The binder covered a patch of strands and loops on a SURF1-like protein from Streptomyces, a surface of aromatic rings, prolines and exposed backbone, with a few charged side chains. All structures and changes in binding described here were computed, and none was measured.

Target sequence: MSETFWVALGSISTTLAFGFVAWQAYLTRQTLQVSQLMNADAIRGRLDSQAPVVTLKLTPPPWEPQAWTPAGMPCSTWPTGHTWHFPADEDGANRLVLQQVLVLENLSDRRVQARFDGDLVVADENRRPTAAGVILIEPGETSREVYLQKDFTIKELSENFTAKQAGRELPHKVLGTVTVEDDRDNGITDRWDLVLTGYPVEPVPDRDGLWMIAPWHLTEGSGLRTLEFSLLPTRQRIHWI

Starting binder, a helical miniprotein of 75 residues: MTLVEYFRQYMGKTDDQLYHAVFGLLASKAKQVQKMQKDGASPEEIEAYERAFDEKYPGLDEFTDEYLARKRAEQ

Predicted structure:
Amino acid sequence: MSETFWVALGSISTTLAFGFVAWQAYLTRQTLQVSQLMNADAIRGRLDSQAPVVTLKLTPPPWEPQAWTPAGMPCSTWPTGHTWHFPADEDGANRLVLQQVLVLENLSDRRVQARFDGDLVVADENRRPTAAGVILIEPGETSREVYLQKDFTIKELSENFTAKQAGRELPHKVLGTVTVEDDRDNGITDRWDLVLTGYPVEPVPDRDGLWMIAPWHLTEGSGLRTLEFSLLPTRQRIHWI
Amino acid sequence: MTLVEYFRQYMGKTDDQLYHAVFGLLASKAKQVQKMQKDGASPEEIEAYERAFDEKYPGLDEFTDEYLARKRAEQ
């Protein structure tokens, strides 16, 4: 039983030792990866549990829809019974206002800040429009009214009708963005992208090129029937140090 | 004659209907001021715009203040 036998035995033992170390390193790496994932999940869960809880409600205004004359003067209601012939009336058409009332409720135990961008008008406590772009909302309170609104020509709304009939996305929209943070600076931001659009005008039957305000739009709350909303909530998280 | 007096006299509008009609003017003013602030306009430039707006629509702010005060007093 020679040195050759003992060398072979040593080589086999060394090979098995390397195999065991490699297996042990693999298991350690797997354990570390799981531990890192569990730590990340625990941190994320703690941050999410501390995020503000804010709800957003859009309602139709309780008043008649607003409009503008071609000269830029206000109208108290939409000009029903009028017809427009395009392209001849393009520069003489009324403008119609698409409008929704936005209110936020702070359901969290912390004060939150809401920022409004786009076609959003912040009102004061007396429903007077302001130039403000930010509201602070105390815990358990409801925000001042904010108006998601924009005016469009009859021509623009006729293009929305045409796109709707063709199964296409409506080209003329009211767009707003609401961004909410609380005062903990936990790196979490809630965002809503708001879209309001509609096609409240239709062709006059059997009269090519004539347009009118849709007759069924005039019932109480009827503006909602030709209006389309989307509210796309997202949550953005920032983890950098 | 103010714009508010014209609409009330010739269009038969109630105070509520009139406030609804002029809300758009007030919102347009507010959005323009907001845009000017975002674009870095000076306070003097903003004040000049607001003055020009008020001259174009005389009596609008006074009507608005009286209307809202009256609604507050009713409850």
């Amino acid at each position: 039983m020679s040195e050759t036998f003992w060398v072979a035995l040593g080589s086999i033992s060394t090979t098995l030792a390397f195999g065991f170390v490699a297996w042990q390193a693999y298991l350690t790496r797997q354990t570390l990866q799981v531990s890192q994932l569990m730590n990340a999940d625990a941190i994320r869960g703690r941050l999410d549990s501390q995020a503000p809880v804010v709800t957003l409600k859009l309602t139709p205004p309780p008043w008649e829809p607003q409009a503008w004359t071609p000269a830029g003067m206000p109208c108290s209601t939409w000009p029903t019974g009028h017809t427009w012939h395009f392209p001849a009336d393009e520069d003489g058409a009324n403008r119609l206002v698409l409008q929704q009332v936005l209110v936020l409720e702070n359901l969290s135990d912390r004060r939150v800040q809401a920022r409004f961008d786009g076609d959003l008008v912040v009102a004061d406590e007396n429903r007077r429009p302001t130039a403000a772009g930010v509201i602070l909302i105390e815990p358990g309170e409801t925000s001042r009214e904010v108006y998601l609104q924009k005016d469009f020509t009859i021509k623009e709304l006729s293009e929305n009708f045409t796109a709707k009939q063709a199964g296409r996305e409506l080209p003329h929209k009211v767009l707003g963005t609401v961004t909410v943070e609380d005062d903990r600076d936990n790196g979490i931001t809630d965002r809503w992208d708001l879209v309001l659009t509609g096609y409240p005008v239709e062709p006059v039957p059997d009269r090519d090129g004539l347009w009118m305000i849709a007759p069924w739009h005039l019932t109480e709350g009827s503006g909602l029937r030709t209006l389309e909303f989307s509210l796309l909530p997202t949550r953005q998280r920032i983890h950098w140090i | 004659m103010t714009l508010v007096e014209y609409f009330r006299q010739y269009m038969g509008k109630t105070d509520d209907q009139l406030y609804h009609a002029v809300f758009g003017l007030l919102a347009s003013k507010a959005k323009q001021v907001q845009k000017m602030q975002k674009d870095g306009a000076s306070p003097e430039e903003i004040e000049a715009y607001e003055r020009a707006f008020d001259e174009k629509y005389p009596g609008l702010d006074e009507f608005t203040d009286e209307y809202l005060a009256r609604k507050r007093a009713e409850q």

The binder's second helix supplied most of the interface, meeting target W63, Q66, W68 and P74 as well as the target loop from R127 to A132. The first helix touched target M73 and P74, and the fourth reached target N126 and R128. Each step below was made on the baseline, meaning the best design up to that point. Target residues are always labelled as such, and all others belong to the binder.

## Step 1: H20P

H20P, applied to the starting design, yielded a predicted tighter binder. H20, early in the second helix, had rested on target W63 and hydrogen-bonded through its backbone to target Q66. Proline gave up that bond and packed against both residues. Its ring restricts the backbone and is often tolerated near the start of a helix, so it may have offered a more rigid nonpolar surface there. H20P was carried forward.

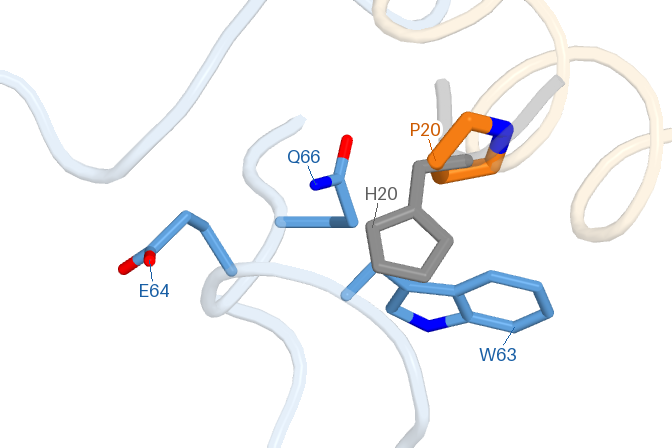
H20P beside target W63, E64 and Q66, with the old side chain in gray, the new one in orange and target residues in blue. Each close-up shows one of several predicted models, with close polar atoms joined by dashes; the text counts only contacts that most of the models share.

## Step 2: K13M/Q37E/T64D

With K13M/Q37E/T64D, the design was predicted to bind much like the baseline. In the loop after the first helix, M13 traded a hydrogen bond to the backbone of target C75 for packing against target C75 and S76. E37, like the glutamine, only grazed target A131. D64 formed a salt bridge with target R128, but D65 had paired with that arginine from the start, so another acid may have added little. The edits were not kept.

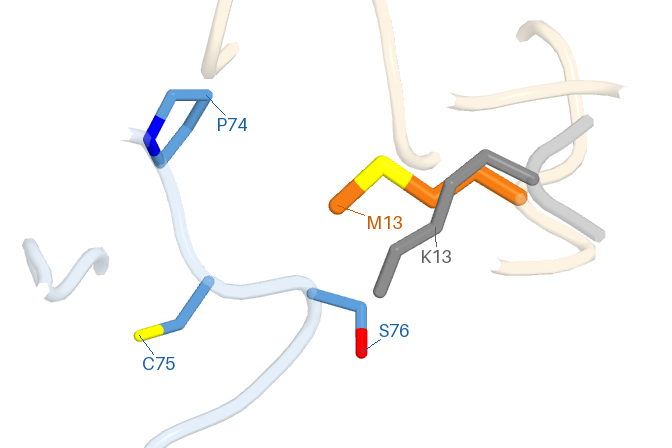
K13M with target P74, C75 and S76.

## Step 3: F23Y

F23Y rendered the binder far weaker in the prediction. Both rings sat against target W63, P129 and Y147, so the contacts alone did not explain the loss. One possibility is that the added hydroxyl was buried without a good partner, giving up its bonds to water for nothing in return. The baseline kept F23.

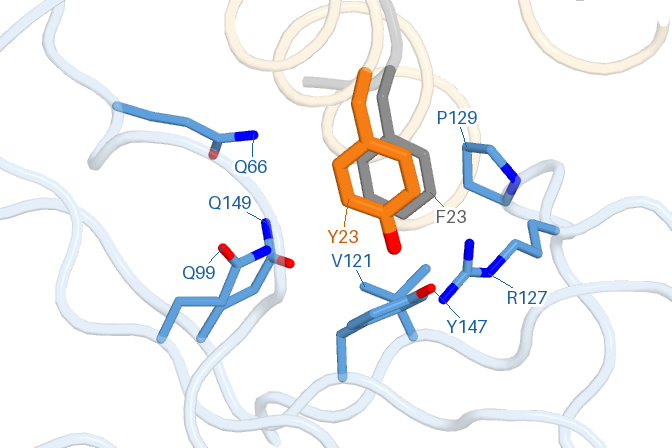
F23Y among target Q66, Q99, V121, R127, P129, Y147 and Q149.

## Step 4: A21H/F23W/Q34N

A21H/F23W/Q34N gave a binder computed to be tighter than the baseline. A21 had touched only target P74, whereas histidine also reached target W68 and hydrogen-bonded to target Q66 and the backbone of target A67 and C75. W23 kept the phenylalanine's packing partners, adding target Q149 and a hydrogen bond to the backbone of target R127. Tryptophan offers a broad nonpolar face and a ring NH, which plausibly suited a hydrophobic site edged by backbone.

The shorter N34 held the backbone of target A131 but no longer that of target A132. The gain could not be assigned to any one edit, and all three entered the baseline.

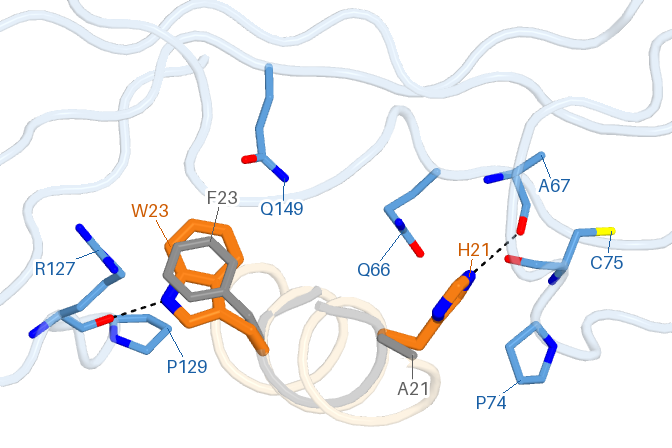
F23W and A21H with target Q66, A67, P74, C75, R127, P129 and Q149.

## Step 5: A30L

As for A30L, the modelled design bound far more loosely. A30 had lain against target P129 and T130. Leucine reached target A131 too, but the binder shifted, with V33 leaving target A131 and K38 losing its hydrogen bond to the backbone of target F116. Alanine's small size probably let the helix lie close to this target loop, and it was retained.

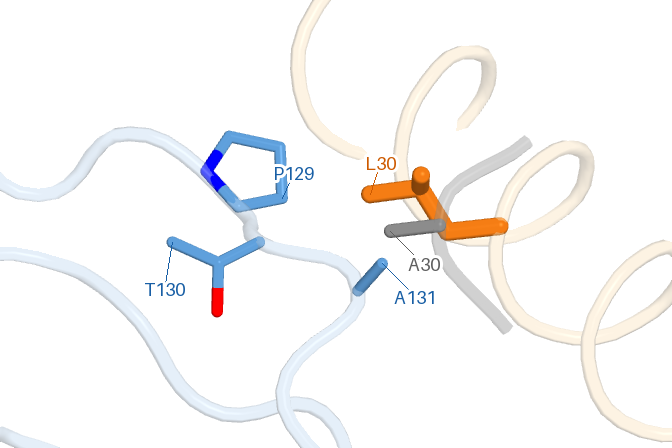
A30L against target P129, T130 and A131.

## Step 6: F7L/H21A/N34K

F7L/H21A/N34K left the binder with lower predicted affinity. Leucine at 7 scarcely reached target M73 and P74, where the phenyl ring had packed. A21 lost the histidine's hydrogen bonds and its contact with target W68. K34 found new backbone partners in target F116 and L120 while giving up the bond to target A131. Thinner coverage around target P74 may have been the cost, though the edits were not separated. None was kept.

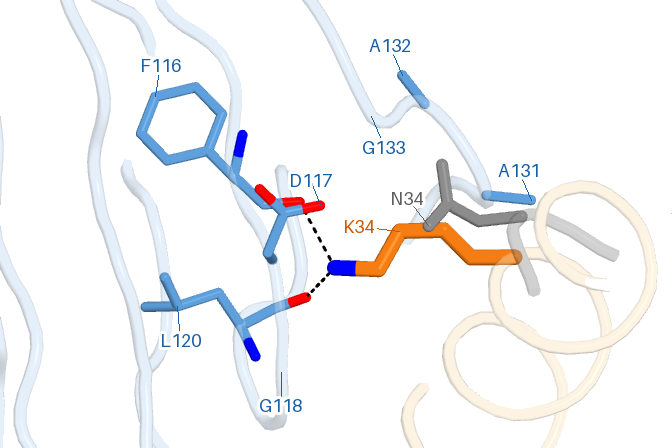
N34K with target F116, D117, G118, L120, A131, A132 and G133.

## Step 7: L26K/A27V/V33I

L26K/A27V/V33I produced a far looser binder in the computation. All three positions kept their partners, and V27 added target Q149, so the contacts offered no clear cause. K26 did place a charged side chain on nonpolar target P129, and the branched V27 may have crowded target V121 and P129. I33 stayed on target A131. The baseline was unchanged.

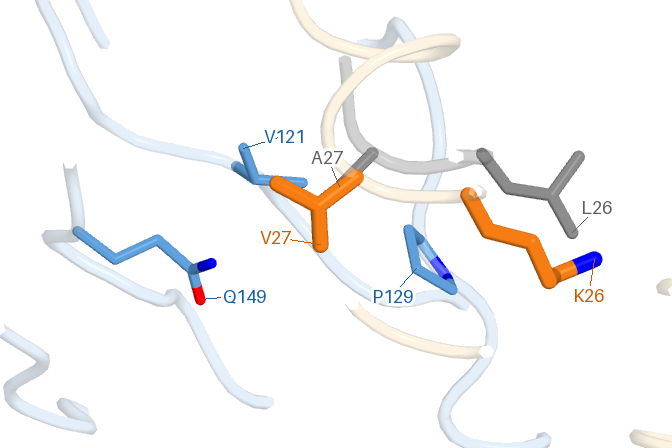
A27V and L26K near target V121, P129 and Q149.

## Step 8: Y19H/L26W/D65Y

For Y19H/L26W/D65Y, predicted binding was much weaker. The binder could not be placed reliably, leaving only the old contacts to interpret. Y19 had leaned on target W63, L26 had covered target P129, and D65 had paired with target R128. Shrinking the first, enlarging the second and removing the charge of the third could each have hurt. The edits were dropped.

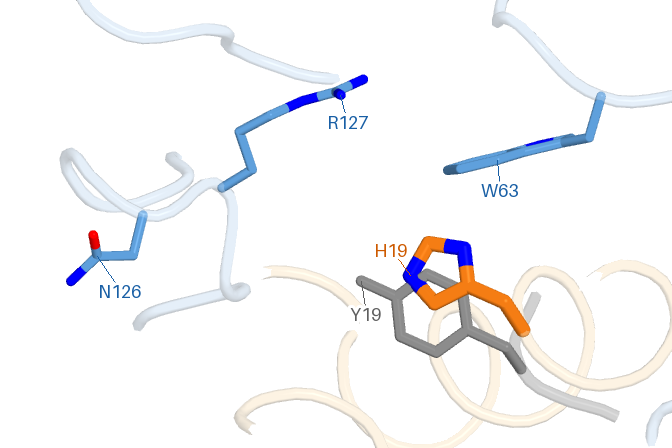
Y19H with target W63, N126 and R127.

## Step 9: F7W/H21Y/K38I

F7W/H21Y/K38I left expected affinity about level with the baseline. W7 extended the first helix's reach to target W68. Y21 packed broadly from target Q66 to W68 and on target P74, but kept only the hydrogen bond to the backbone of target A67. I38 gave up a salt bridge with target D117 and a bond to the backbone of target F116. Added packing may have offset the lost polar contacts, and the baseline stood.

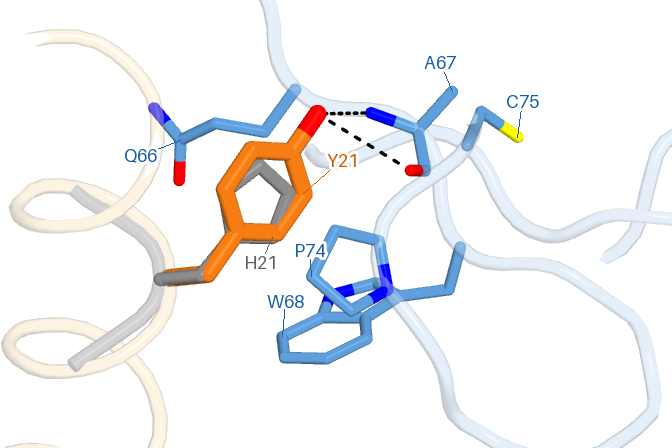
H21Y with target Q66, A67, W68, P74 and C75.

## Step 10: L26Y/A27W/A30F

L26Y/A27W/A30F, applied to the baseline, yielded a far looser predicted binder. No dependable binding arrangement emerged. All three original side chains had met target P129, with A27 also against target V121 and A30 against target T130. Aromatic rings probably could not fit where the helix ran so close to the target, especially in place of the alanines. The variant was set aside.

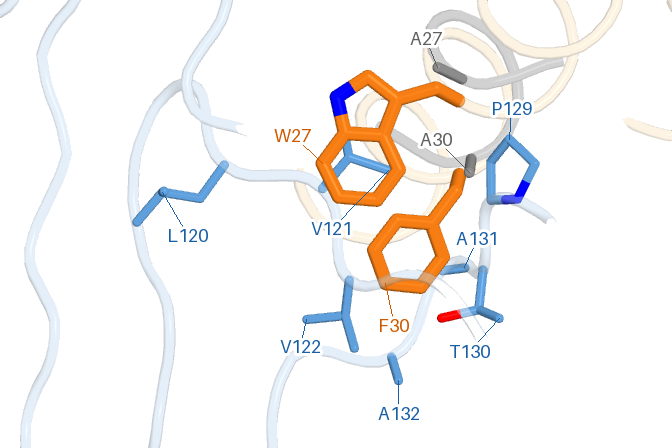
A30F and A27W laid onto the earlier design's pose, with target L120 to V122 and P129 to A132.

## Step 11: F7I/L25F/A30V

With F7I/L25F/A30V, the design was computed to bind far more loosely. I7 had no lasting contact with the target, and F25 sat on target P74 where leucine had met target W68. V30 spread onto target A131, as leucine had in step 5. That parallel suggested that even valine was too bulky there, although the other edits could have shared the blame. None was carried forward.

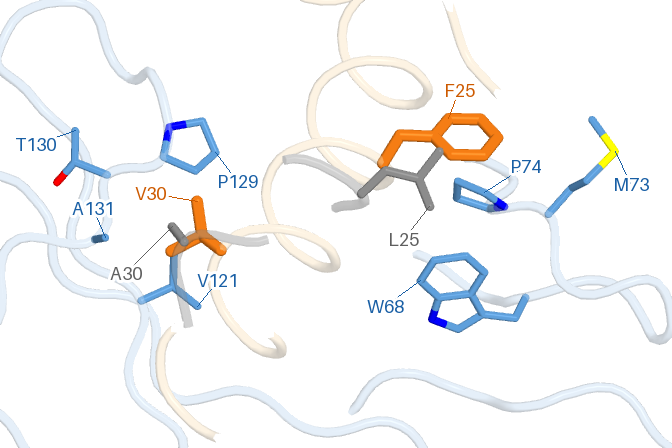
A30V and L25F with target W68, M73, P74, V121 and P129 to A131.

## Step 12: H21I

H21I made little difference to predicted affinity. Isoleucine packed against target C75 and made none of the histidine's hydrogen bonds. Nearby, L25 gained target P74, and L3 and Y57 gained target M73, while F7 lost both. The histidine's bonds may have been worth little more than the bonds to water they replaced, allowing nonpolar packing to substitute. The baseline kept H21.

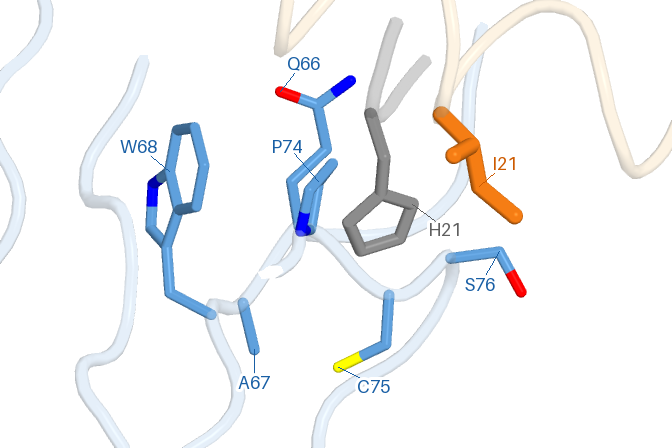
H21I with target Q66, A67, W68, P74, C75 and S76.

## Step 13: H21I/L25Y/N34Q

H21I/L25Y/N34Q yielded a tighter binder in the prediction. I21 lay against target P74 and C75, and Y25 covered target M73 and P74 in place of leucine's contact with target W68. An aliphatic side chain beside an aromatic ring plausibly suited this nonpolar stretch. Q34, the starting residue, again bonded to the backbone of both target A131 and A132, and K31 gained bonds to the backbone of target G118 and L120.

Since H21I alone had been neutral, the gain apparently required at least one of the other edits. All three were carried forward.

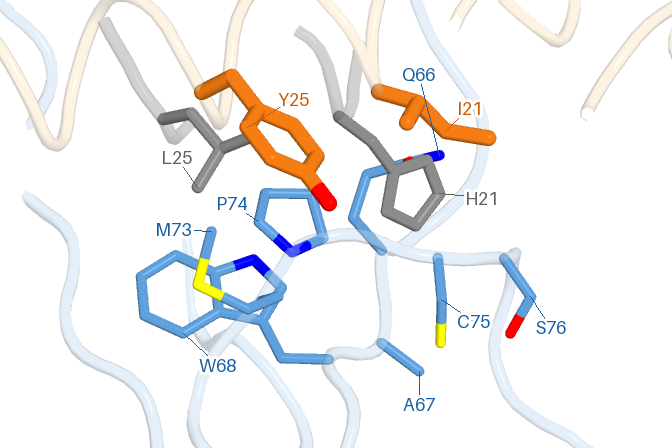
H21I and L25Y with target Q66 to W68 and M73 to S76.

## Step 14: I21Y

In the case of I21Y, modelled binding was looser. The tyrosine lay against target Q66 and S76, abandoning the isoleucine's contacts with target P74 and C75. Tyrosine had been tolerated in step 9, among other edits and with leucine at 25, so Y25 may have left too little room for a second ring at target P74. I21 stayed.

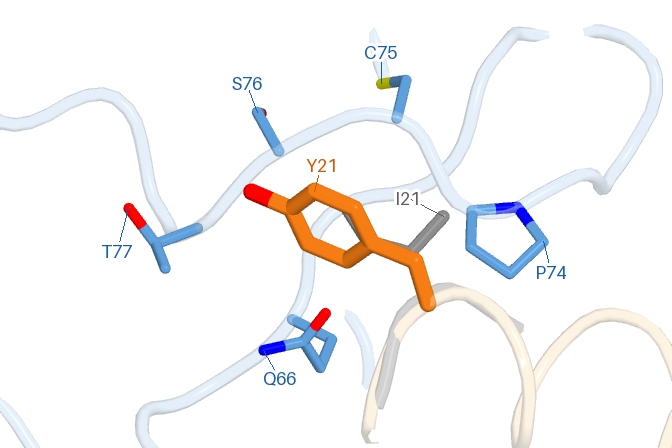
I21Y with target Q66, P74, C75, S76 and T77.

## Step 15: K13M/S28A/Q34N

K13M/S28A/Q34N left the binder about equal to the baseline in computed affinity. K13 had only brushed target C75 and S76, and S28 target W68, so there was probably little to lose at either. N34 again dropped the bond to target A132, while K38 gained one to the backbone of target F116. Either amide seemed serviceable at 34, and the baseline remained as it was.

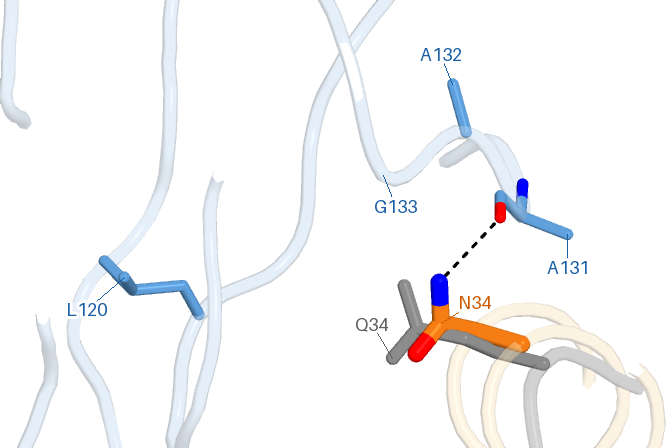
Q34N with target L120, A131, A132 and G133.

## Step 16: K13M/I21A/W23F

K13M/I21A/W23F gave a binder predicted to be looser. Position 13 remained marginal, and A21 hardly reached the surface that isoleucine had covered. F23 kept target W63, P129 and Y147 but lost target Q149 and the bond to the backbone of target R127. K13M had appeared in two neutral variants, so the smaller side chains at 21 and 23 were the likelier causes. The edits were not kept.

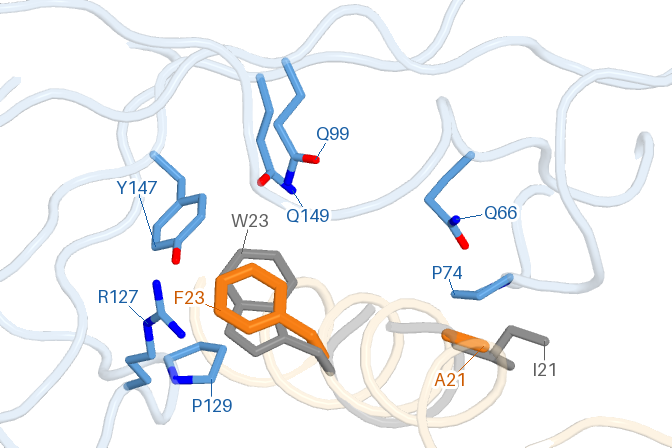
W23F and I21A with target Q66, P74, Q99, R127, P129, Y147 and Q149.

## Step 17: F7Y/L26H/K38R

With F7Y/L26H/K38R, the design was expected to bind about as well as the baseline. Y7 only skimmed target P74 and C75, H26 took over leucine's contact with target P129, and R38 lost the salt bridge to target D117. That bridge seemed dispensable, and position 26 appeared able to accept a modest polar ring. The baseline was retained.

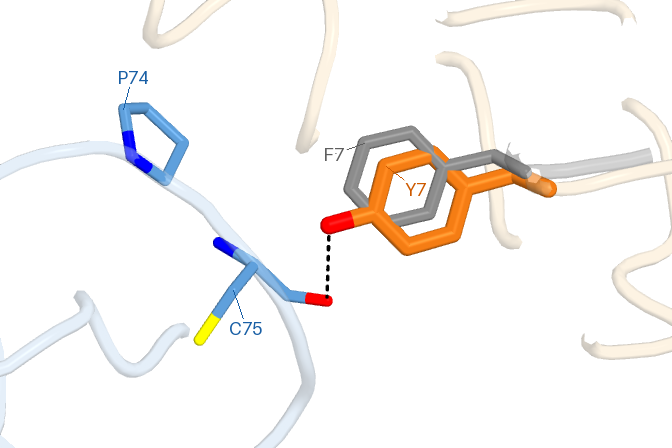
F7Y beside target P74 and C75.

## The resulting design

The best design was that of step 13. It differed from the start by H20P/A21I/F23W/L25Y and was predicted to bind far more tightly, with a confidently modelled interface.

Final sequence: MTLVEYFRQYMGKTDDQLYPIVWGYLASKAKQVQKMQKDGASPEEIEAYERAFDEKYPGLDEFTDEYLARKRAEQ

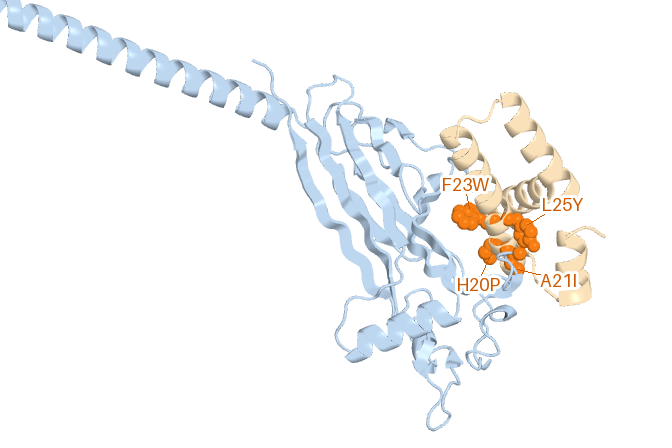
The final complex, with the target in pale blue, the binder in pale orange and the side chains that differ from the start as orange spheres.

## What the target wanted

The predictions favored a binder whose second helix carried the interface. That meant proline at 20 against target W63 and Q66, and tryptophan at 23 among target W63, P129, Y147 and Q149, bonded to the backbone of target R127. Isoleucine at 21 with tyrosine at 25 covered target M73 to C75 in the best combination. Further along, the predictions favored alanines at 27 and 30 against target P129, with K31 and an amide at 34 bonding to target backbone. Acidic D61 and D65 on the fourth helix paired with target R128, although their contribution was not isolated.

The clearest things to avoid were tyrosine at 23, added bulk at 30, and tyrosine at 21 alongside Y25. Variants with a larger residue at 27, alanine restored at 21, or lysine or a large aromatic at 26 also had weaker predicted binding, always in company with other edits. Peripheral positions 13, 28, 37, 38 and 64 appeared comparatively forgiving.